Target, an antibiotic biosynthesis monooxygenase from an unclassified Nocardioides: MLVVNRFRVSEHDVASFRARVEEAHALLAACAGYVEGTVGRNVDQPDLWLLTTRWANVGSYRRALSSYDVKLGAWELLGTALDEPSAYEVVEPGGELNEPLARET

Starting binder, an antibody Fv: VH: QVQLVQSGAEVKKPGSSVKVSCKASGGNFRFSAYSWVRQAPGQGLEYLGWIIPVDDETKYNEKFKGRVTITADKSTSTAYMELSSLRSEDTAVYYCARNGLAGLPGDNALAYWGQGTMVTVSS VL: DVVMTQSPLSLPVTLGQPASISCRSSQSLLRSNGDTALYWFQQRPGQSPRRLIYKASNRDSGVPDRFSGSGSGTDFTLKISRVEAEDVGVYYCMQSLQHPYTFGQGTKLEIK

Predicted complex (target, then binder):
């Protein structure tokens, strides 16, 4: 399970955004089923940032999002992300695709 | 600049159902609570319930439990409220409203409001 | 349910004079995190409600600074320092501490 959140961050907001995204990432990283994650900044559009996280399965991601600490500390930042689909299945070379299911993002 | 645009006015007969839509734009739809509030002609505001689209958690005012269903369609960024078994006393303007940025449903409540939808229940 | 009681219910005010609206809750609205779950809304004639004040004392963006909220616990006040013609409408307090969220009865502000 791969999650990608992208953000538009004005130049004067960068310092506050970095602090907040690092806090949100740390809270997610403390949850069961977290695998890895990365904060990135687009090299061509420096106002475009992302947070990627990987999870053991969709269930662990949903439980992490619903936890009290994540709601309190991360939802406000995540709510500033671009309004786009964020949850992806991992596709391996030669692998079969899962049957389409309702997924949380 | 969050905007909430509701479906148009409806005239319904007693005993029927109505489903009102609330299309959201200008923010992240999934992480905010969406509430429904009604106002009968010449009267005050009455809270119906809320939904949080990211996990589909809902809460209903017990006075309407069994008649009100609140849903969200994440693919269209649209919240819905359906009221069944309509009576003349259900004649009201129905509003959707969204919280400001916050992780909890009661926090930063009802920051943005739709234009309202008049539902008239008459024979 | 938490009962929200406003006074007065009708408030005629001379243009340019101050106005004050009281809201009382049947129980404390203080959250454990120190926030107060009390909100003020304005509804102009024929319009949707608009939030003015969140968490008892914070003005929303675009709300004139002549509006202020105060109070704690169970007793709250909305003040307008100098009433203008555009302030005509009904004002509601609301609590969001406990489900269901509840509104006061409304205070109709009119210019006399």
């Amino acid at each position: 399970m791969l999650v990608v959140n992208r953000f538009r961050v004005s130049e004067h907001d960068v310092a506050s955004f970095r602090a907040r995204v690092e806090e949100a990432h740390a809270l997610l990283a403390a949850c069961a089923g977290y695998v890895e994650g990365t904060v990135g900044r687009n090299v061509d559009q420096p106002d475009l940032w992302l947070l990627t996280t990987r999870w053991a399965n969709v269930g662990s991601y949903r439980r992490a999002l619903s936890s009290y600490d994540v709601k309190l500390g991360a939802w406000e930042l995540l709510g500033t992300a671009l309004d786009e689909p964020s949850a992806y299945e991992v596709v391996e070379p030669g692998g079969e695709l899962n049957e389409p299911l309702a997924r949380e993002t | 600049q969050v905007q909430l645009v509701q479906s148009g006015a409806e005239v319904k007969k007693p005993g029927s159902s109505v489903k009102v839509s609330c299309k959201a734009s200008g923010g992240n739809f999934r992480f905010s609570a969406y509430s429904w509030v009604r106002q009968a002609p010449g009267q005050g505001l009455e809270y119906l319930g809320w939904i949080i689209p990211v996990d589909d958690e809902t809460k209903y005012n017990e006075k309407f439990k069994g008649r009100v269903t609140i849903t969200a369609d994440k693919s269209t960024s649209t919240a819905y409220m359906e009221l069944s078994s309509l009576r003349s006393e259900d004649t009201a303007v129905y509003y959707c409203a969204r919280n400001g940025l916050a992780g909890l449903p009661g926090d930063n409540a009802l920051a943005y409001w739709g234009q309202g939808t008049m539902v008239t229940v008459s024979s | 349910d938490v009962v929200m009681t406003q006074s007065p219910l009708s408030l005629p005010v001379t243009l340019g004079q101050p106005a004050s609206i009281s809201c009382r809750s049947s129980q404390s609205l203080l959250r454990s995190n120190g926030d107060t779950a009390l909100y003020w809304f304005q509804q102009r004639p024929g319009q949707s409600p608009r939030r003015l004040i969140y968490k008892a004392s914070n003005r929303d963006s675009g709300v004139p600074d002549r509006f202020s909220g105060s109070g704690s616990g169970t007793d709250f006040t909305l003040k307008i320092s100098r009433v203008e013609a555009e302030d005509v409408g009904v004002y509601y307090c609301m609590q969001s501490l406990q489900h269901p969220y509840t509104f006061g009865q409304g205070t109709k502000l009119e210019i006399k």

The site lay on a helical surface of the target around Trp75 and extended into the loop carrying Ala81 and Asp83. Binder residues are marked HC for the heavy chain, since the light chain (LC) was never mutated, and unmarked residues belong to the target. Numbering is sequential along each chain and follows no antibody scheme. All structures and binding outcomes described here were computed, not measured.

In the starting complex, HC Phe31 of CDR-H1 rested against Leu65, Trp75, Leu78 and Gly79. HC Asn28 lay against Gly79 and hydrogen-bonded to the Ala81 backbone, while the backbone of HC Phe29 bonded to Asp83. From CDR-H2, HC Ile52 and HC Val54 met Trp75, and HC Glu57 formed a salt bridge with Lys71, which also contacted HC Leu104 of CDR-H3. Each variant was made from, and compared with, the best design so far, called the template.

## Variant 1: HC L101N

With HC L101N in place, the binder was predicted to roughly match the template. HC Leu101, in CDR-H3, had only grazed Glu76, Gly79 and Thr80, and the asparagine kept just a faint contact with Glu76. Elsewhere, HC Arg30 gained a hydrogen bond to the Glu84 backbone. The leucine probably buried too little surface for its exchange with a polar amide to matter. The mutation was not carried forward.

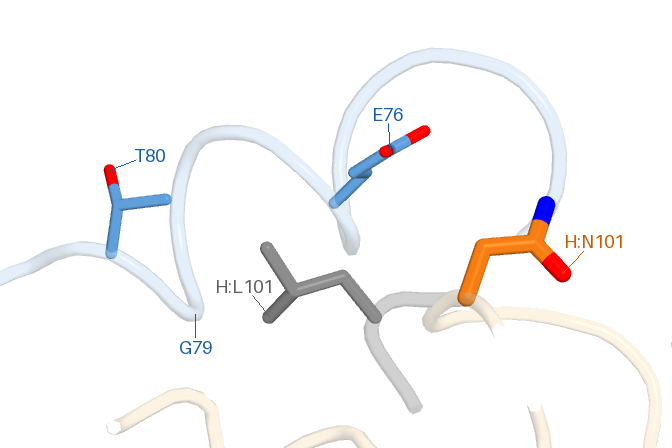
HC L101N beside Glu76, Gly79 and Thr80, with the old side chain in gray, the new one in orange and target residues in blue. Each close-up shows one of several predicted models, with close polar atoms joined by dashes; a bond that most other predictions lack is treated as absent in the text.

## Variant 2: HC F31Y

For HC F31Y, the prediction was essentially no change in binding. The tyrosine preserved the phenylalanine's contacts with Trp75, Leu78 and Gly79, though not the one with Leu65. The six-membered ring common to both residues seemed to do the work, and the added hydroxyl brought no evident benefit. The template kept its phenylalanine.

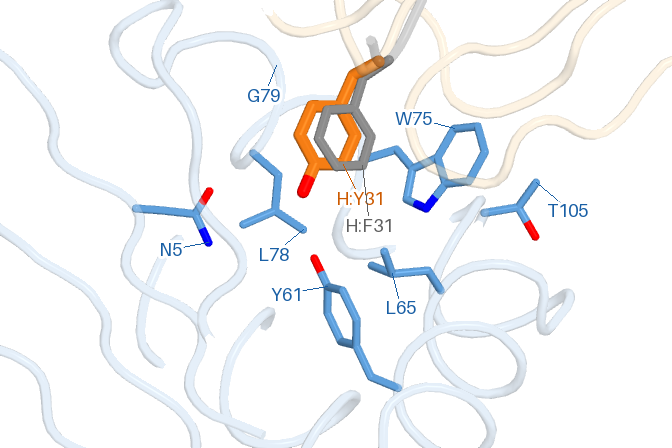
HC F31Y among target residues including Leu65, Trp75, Leu78 and Gly79.

## Variant 3: HC V54I

The HC V54I variant's computed affinity seemed about the same as the template's. Valine had touched Trp75, and isoleucine, one carbon larger, reached Leu65 as well. HC Arg30 also gained a salt bridge with Asp83 and a hydrogen bond to the Glu84 backbone, and the framework residue HC Ser77 bonded to Asp83. Why these additions yielded no advantage was not apparent from the contacts. The template was unchanged.

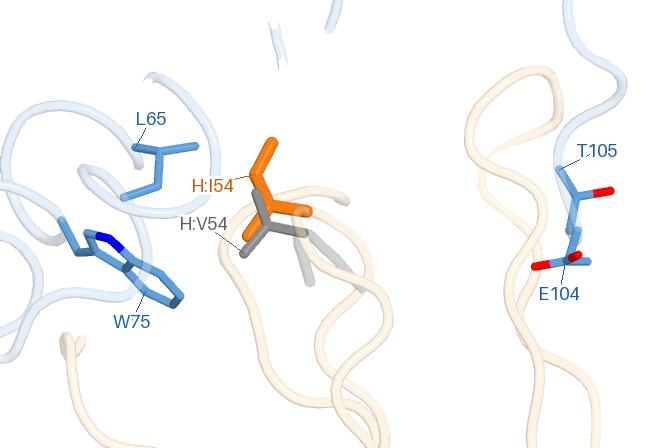
HC V54I with Leu65, Trp75, Glu104 and Thr105 of the target.

## Variant 4: HC L104F

HC L104F rendered the binder less potent in its predicted binding. The leucine had lain against Lys71, whose long hydrocarbon stem can serve as a nonpolar surface. The variant could not be placed reliably on the target, so the ring's contacts were unknown. A broader, stiffer side chain may have fitted poorly with the surrounding loops as they then stood. Leucine was retained.

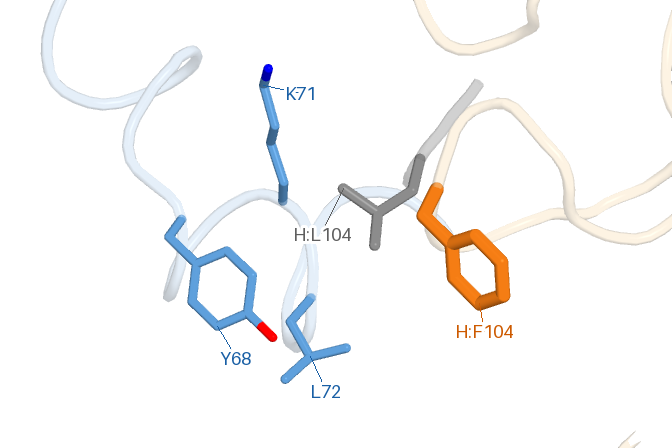
HC L104F near Tyr68, Lys71 and Leu72.

## Variant 5: HC F31V/I52W/G103A

On introduction of HC F31V/I52W/G103A, affinity was expected to fall sharply. The mutations removed the ring that had covered Leu65, Trp75, Leu78 and Gly79, put a bulky indole where HC Ile52 had met Trp75, and added a methyl group where HC Gly103 had skirted Lys71 and Trp75. No dependable complex emerged. All three positions bordered Trp75, which suggested a spoiled fit around it, but no single mutation could be blamed. The set was discarded.

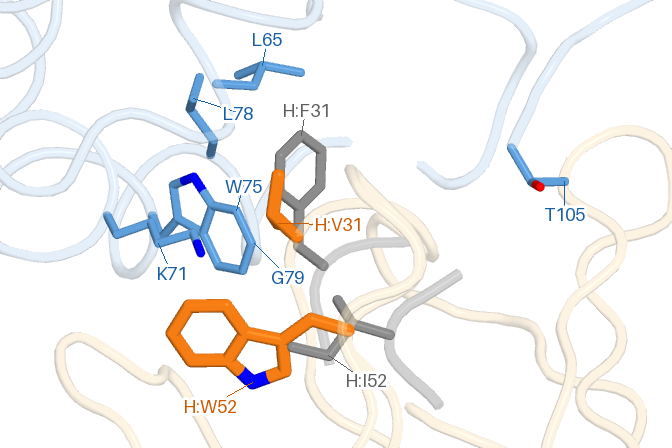
HC F31V and HC I52W with target residues including Leu65, Lys71, Trp75 and Leu78.

## Variant 6: HC R30M/E57D/G103D

With HC R30M/E57D/G103D in place, the modelled binder fell far short of the template. HC Arg30 had only brushed Thr105, HC Glu57 had paired with Lys71, and HC Gly103 had sat close to Lys71 and Trp75. The contacts of their replacements were uncertain. Shortening the glutamate could have strained the salt bridge, and replacing the glycine could have forced a charge into a confined space, but these effects were not separated. The template stood.

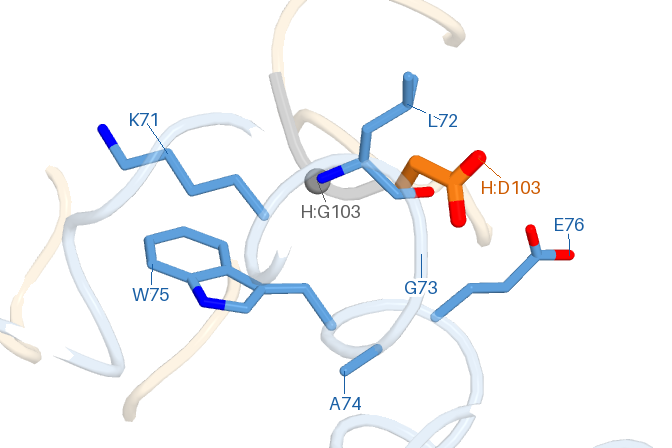
HC G103D near target residues Lys71 to Glu76, with the variant laid onto the template's pose.

## Variant 7: HC V54K

The prediction for HC V54K was a large loss of binding. Valine had offered Trp75 a small nonpolar surface, whereas the lysine variant found no well-defined position on the target. An ammonium group is costly to remove from water, and the hydrophobic surroundings of Trp75 and Leu65 probably offered little in return. The mutation was dropped.

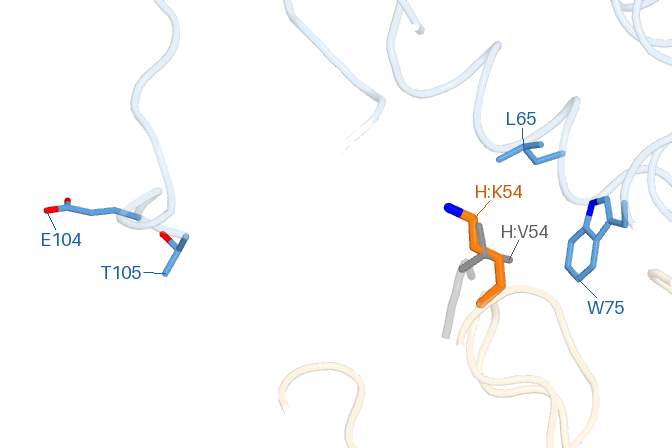
HC V54K beside Leu65, Trp75, Glu104 and Thr105.

## Variant 8: HC F31L

The HC F31L variant's predicted affinity was lower than the template's. Phenylalanine had spanned the patch formed by Leu65, Trp75, Leu78 and Gly79, and with leucine the binding geometry became uncertain. Since tyrosine had been tolerated, the position appeared to need the reach and flat face of a ring, beyond hydrophobicity alone. HC Phe31 stayed.

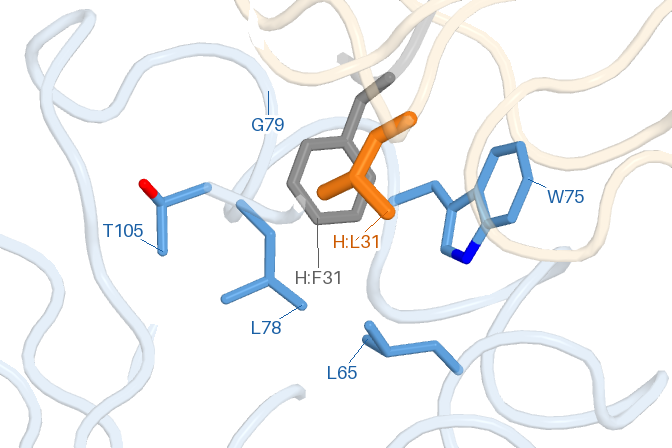
HC F31L with Leu65, Trp75, Leu78, Gly79 and Thr105.

## Variant 9: HC N28L

HC N28L made the binder far weaker in the computed ranking. The asparagine had both leaned on Gly79 and hydrogen-bonded to the Ala81 backbone, and no trustworthy arrangement was obtained without it. Leucine is similar in size but its side chain cannot form hydrogen bonds. The likely cost was therefore a polar anchor on the target's exposed main chain. The template kept asparagine.

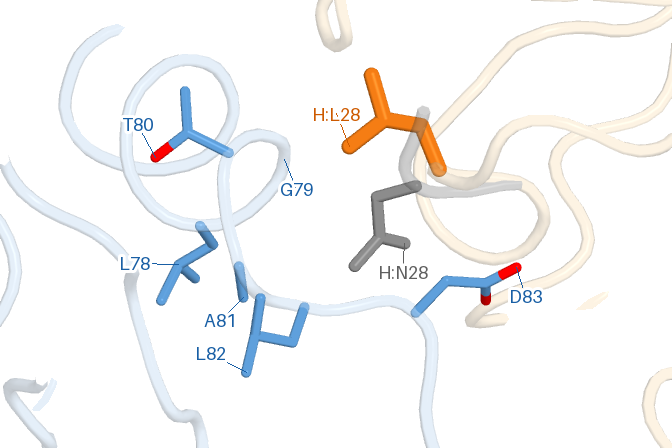
HC N28L alongside the target segment from Leu78 to Asp83.

## Variant 10: HC I52V

In the case of HC I52V, affinity was expected to stay about level. Valine contacted Trp75 just as isoleucine had. Both are nonpolar and branched at the beta carbon, so the extra carbon of isoleucine was apparently dispensable. Offering no gain, the mutation was not adopted.

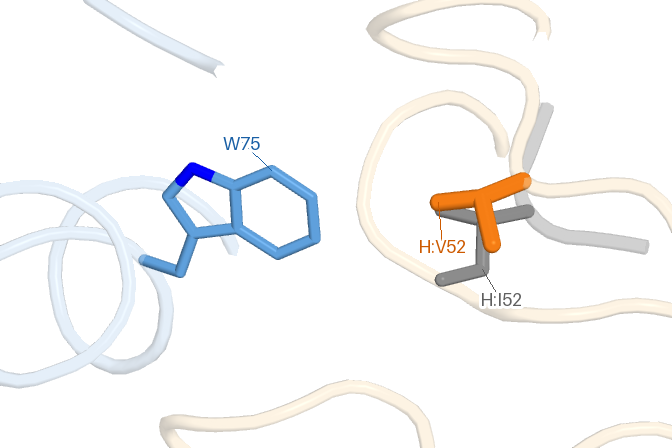
HC I52V next to Trp75 of the target.

## Variant 11: HC R30N

Carrying HC R30N, the binder was predicted to underperform the template by a wide margin. In the template, this CDR-H1 arginine made only glancing contact with Thr105, yet the asparagine variant had no reliable bound structure. The direct contacts did not explain so large a loss, though a short polar side chain might have altered the loop's conformation. The variant was set aside.

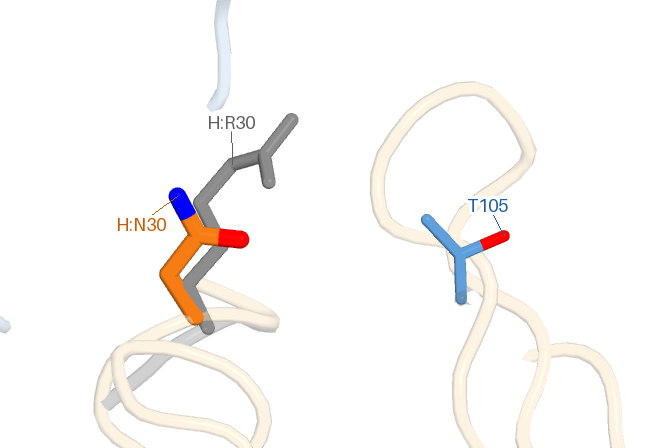
HC R30N near Thr105 of the target.

## Variant 12: HC V54F

For HC V54F, the prediction was enhanced binding. Where valine had reached only Trp75, phenylalanine also engaged Tyr61, Arg62, Leu65 and Thr105. HC Asn28 additionally gained a hydrogen bond to the Leu82 backbone.

The series at this position suggested a largely nonpolar recess that valine had left underfilled. Isoleucine extended too little to matter, lysine brought length with an unwelcome charge, and the aromatic ring supplied both reach and suitable chemistry. This variant became the template.

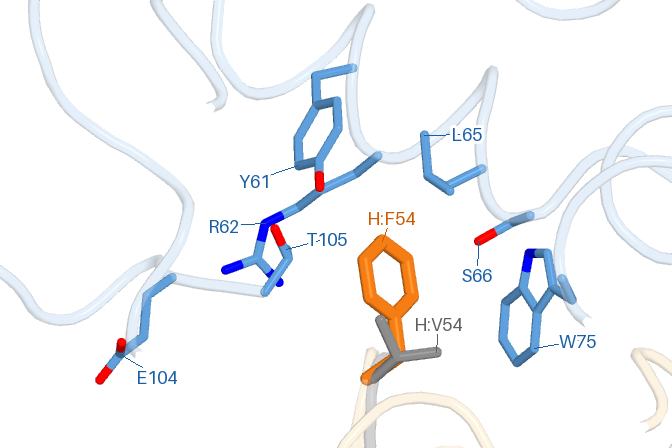
HC V54F among target residues including Tyr61, Arg62, Leu65, Trp75 and Thr105.

## Variant 13: HC R30M

The HC R30M variant's modelled affinity appeared higher than that of the new template. In that template, HC Arg30 had formed a salt bridge with Glu104 and lain against Thr105, bonding to its backbone. Methionine gave up these ties to the target's C-terminal end and merely brushed Trp75. Meanwhile HC Asp55 gained a salt bridge with Lys71, and HC Leu104 lost its contact with that lysine.

Methionine's own contacts did not account for the gain, which may have come from a resettling of the interface. Like arginine, and unlike asparagine, it is long and flexible. It had also been present in variant 6, but with two other mutations and on the earlier template. HC R30M was carried forward with HC V54F.

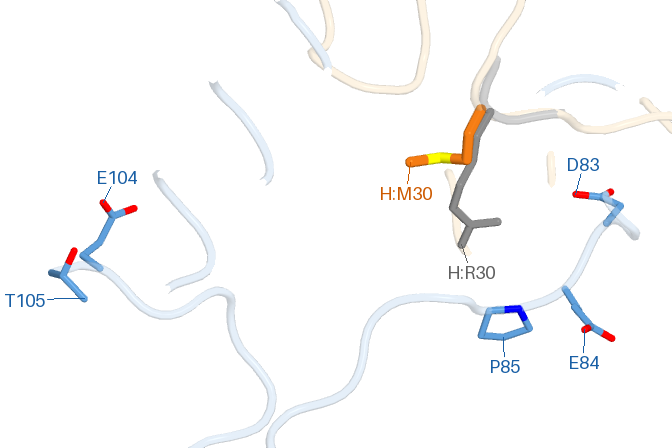
HC R30M with Asp83, Glu84, Pro85, Glu104 and Thr105.

## Variant 14: HC F31W/F54G/L101Y

HC F31W/F54G/L101Y left the binder with much poorer predicted binding. HC Phe31 had contacted Leu65, Trp75 and Leu78; HC Phe54 had contacted Tyr61, Arg62, Leu65 and Trp75; and HC Leu101 had rested on Gly79. The variant could not be positioned with confidence. Glycine presumably emptied the recess, while the two larger rings may have crowded their neighbours, but the share of each was unknown. None was kept.

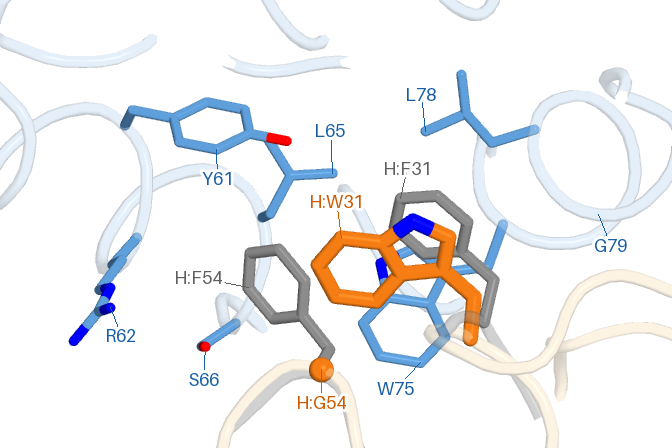
HC F31W and HC F54G near Tyr61, Arg62, Leu65, Trp75 and Leu78, with the variant laid onto the template's pose.

## Variant 15: HC L104F

When HC L104F was made on the current template, affinity was expected to drop steeply. Leucine had by now settled against Tyr68, whereas phenylalanine scarcely reached Leu72. A hydrogen bond between HC Asp55 and Ser66 was also lost. The ring thus seemed to surrender a useful contact without finding a seat of its own in this setting. The template was unchanged.

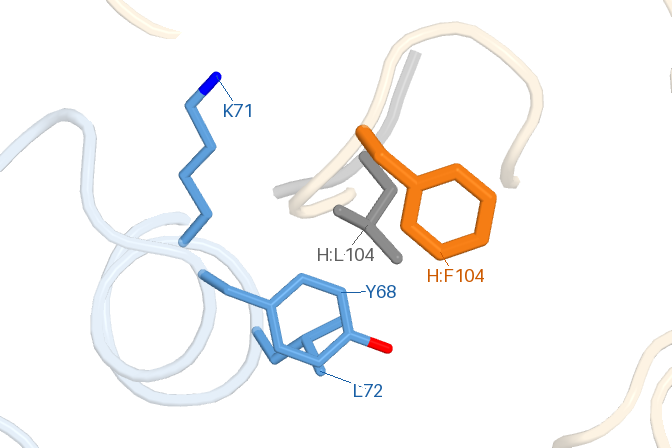
HC L104F beside Tyr68, Lys71 and Leu72.

## Variant 16: HC L101K

With HC L101K in place, the binder was predicted to bind far less well than the template. Leucine had lain against Gly79, and the lysine variant gave no credible bound arrangement. Although Glu76 was nearby, opposite charges help only when their geometry repays the cost of shedding water, a condition perhaps unmet here. The variant was not adopted.

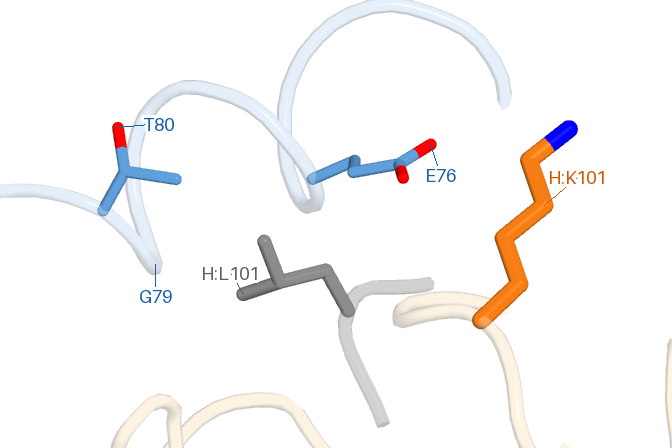
HC L101K near Glu76, Gly79 and Thr80.

## Variant 17: HC S32F/L101K/L104F

The prediction for HC S32F/L101K/L104F was stronger binding. HC Ser32, in CDR-H1, had hardly touched Trp75, and its replacement lay against Gly79. HC Lys101 exchanged the leucine's contact with Gly79 for close contact and a salt bridge with Glu76. HC Phe104 kept the leucine's partner, Tyr68, and added Lys71 and Leu72.

Nearby, HC Asn28 traded its bond to Ala81 for one to the Leu78 backbone and a main-chain bond with Gly79, and HC Phe31 regained Gly79. HC Asp55 lost its links to Ser66 and Lys71.

Two of these mutations had each been strongly unfavourable alone on the same template, so the effects were not additive. Possibly HC Phe32 took over the covering of Gly79 and allowed CDR-H3 to settle differently. However, HC S32F was never tested alone, nor the other two as a pair, so the credit belonged to the combination. All three were retained.

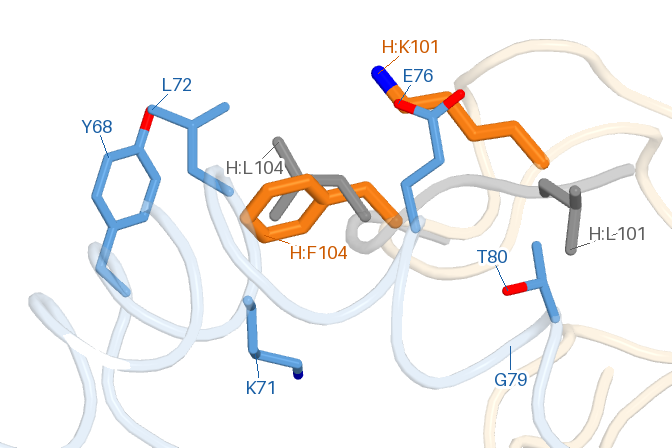
HC L104F and HC L101K with Tyr68, Lys71, Leu72, Glu76, Gly79 and Thr80.

## The resulting design

Variant 17 was the best design overall and was predicted to bind far better than the starting Fv, from which it differed by HC R30M/S32F/V54F/L101K/L104F. Its interface was modelled with confidence.

Final sequence: VH: QVQLVQSGAEVKKPGSSVKVSCKASGGNFMFFAYSWVRQAPGQGLEYLGWIIPFDDETKYNEKFKGRVTITADKSTSTAYMELSSLRSEDTAVYYCARNGKAGFPGDNALAYWGQGTMVTVSS VL: DVVMTQSPLSLPVTLGQPASISCRSSQSLLRSNGDTALYWFQQRPGQSPRRLIYKASNRDSGVPDRFSGSGSGTDFTLKISRVEAEDVGVYYCMQSLQHPYTFGQGTKLEIK

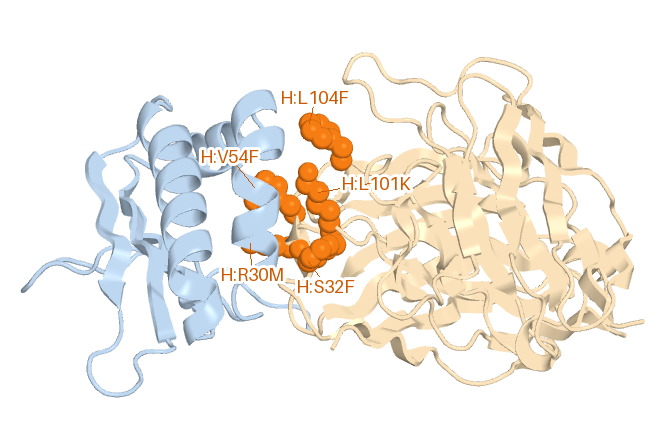
The whole final complex, with the target in pale blue, the binder in pale orange and the side chains that differ from the start as orange spheres.

## What the target asked of a binder

The predictions favoured a nonpolar core around Trp75 and Leu65. It called for a six-membered aromatic ring at HC position 31, phenylalanine at HC position 54 reaching toward Arg62, and isoleucine or valine at HC position 52. Hydrogen bonds secured one edge, with HC Asn28 on the target backbone, and HC Ser77 and the main chain of HC Phe29 on Asp83. Methionine was preferred to arginine at HC position 30 once HC Phe54 was present. HC Phe32 on Gly79, HC Lys101 on Glu76 and HC Phe104 against Tyr68, Lys71 and Leu72 were favoured as a set.

The predictions disfavoured leucine at HC positions 28 and 31, asparagine at HC position 30, lysine at HC position 54, and either HC L101K or HC L104F by itself. Combinations that greatly changed side-chain size around Trp75, or that replaced HC Gly103, also fared poorly, although the mutations responsible were not isolated.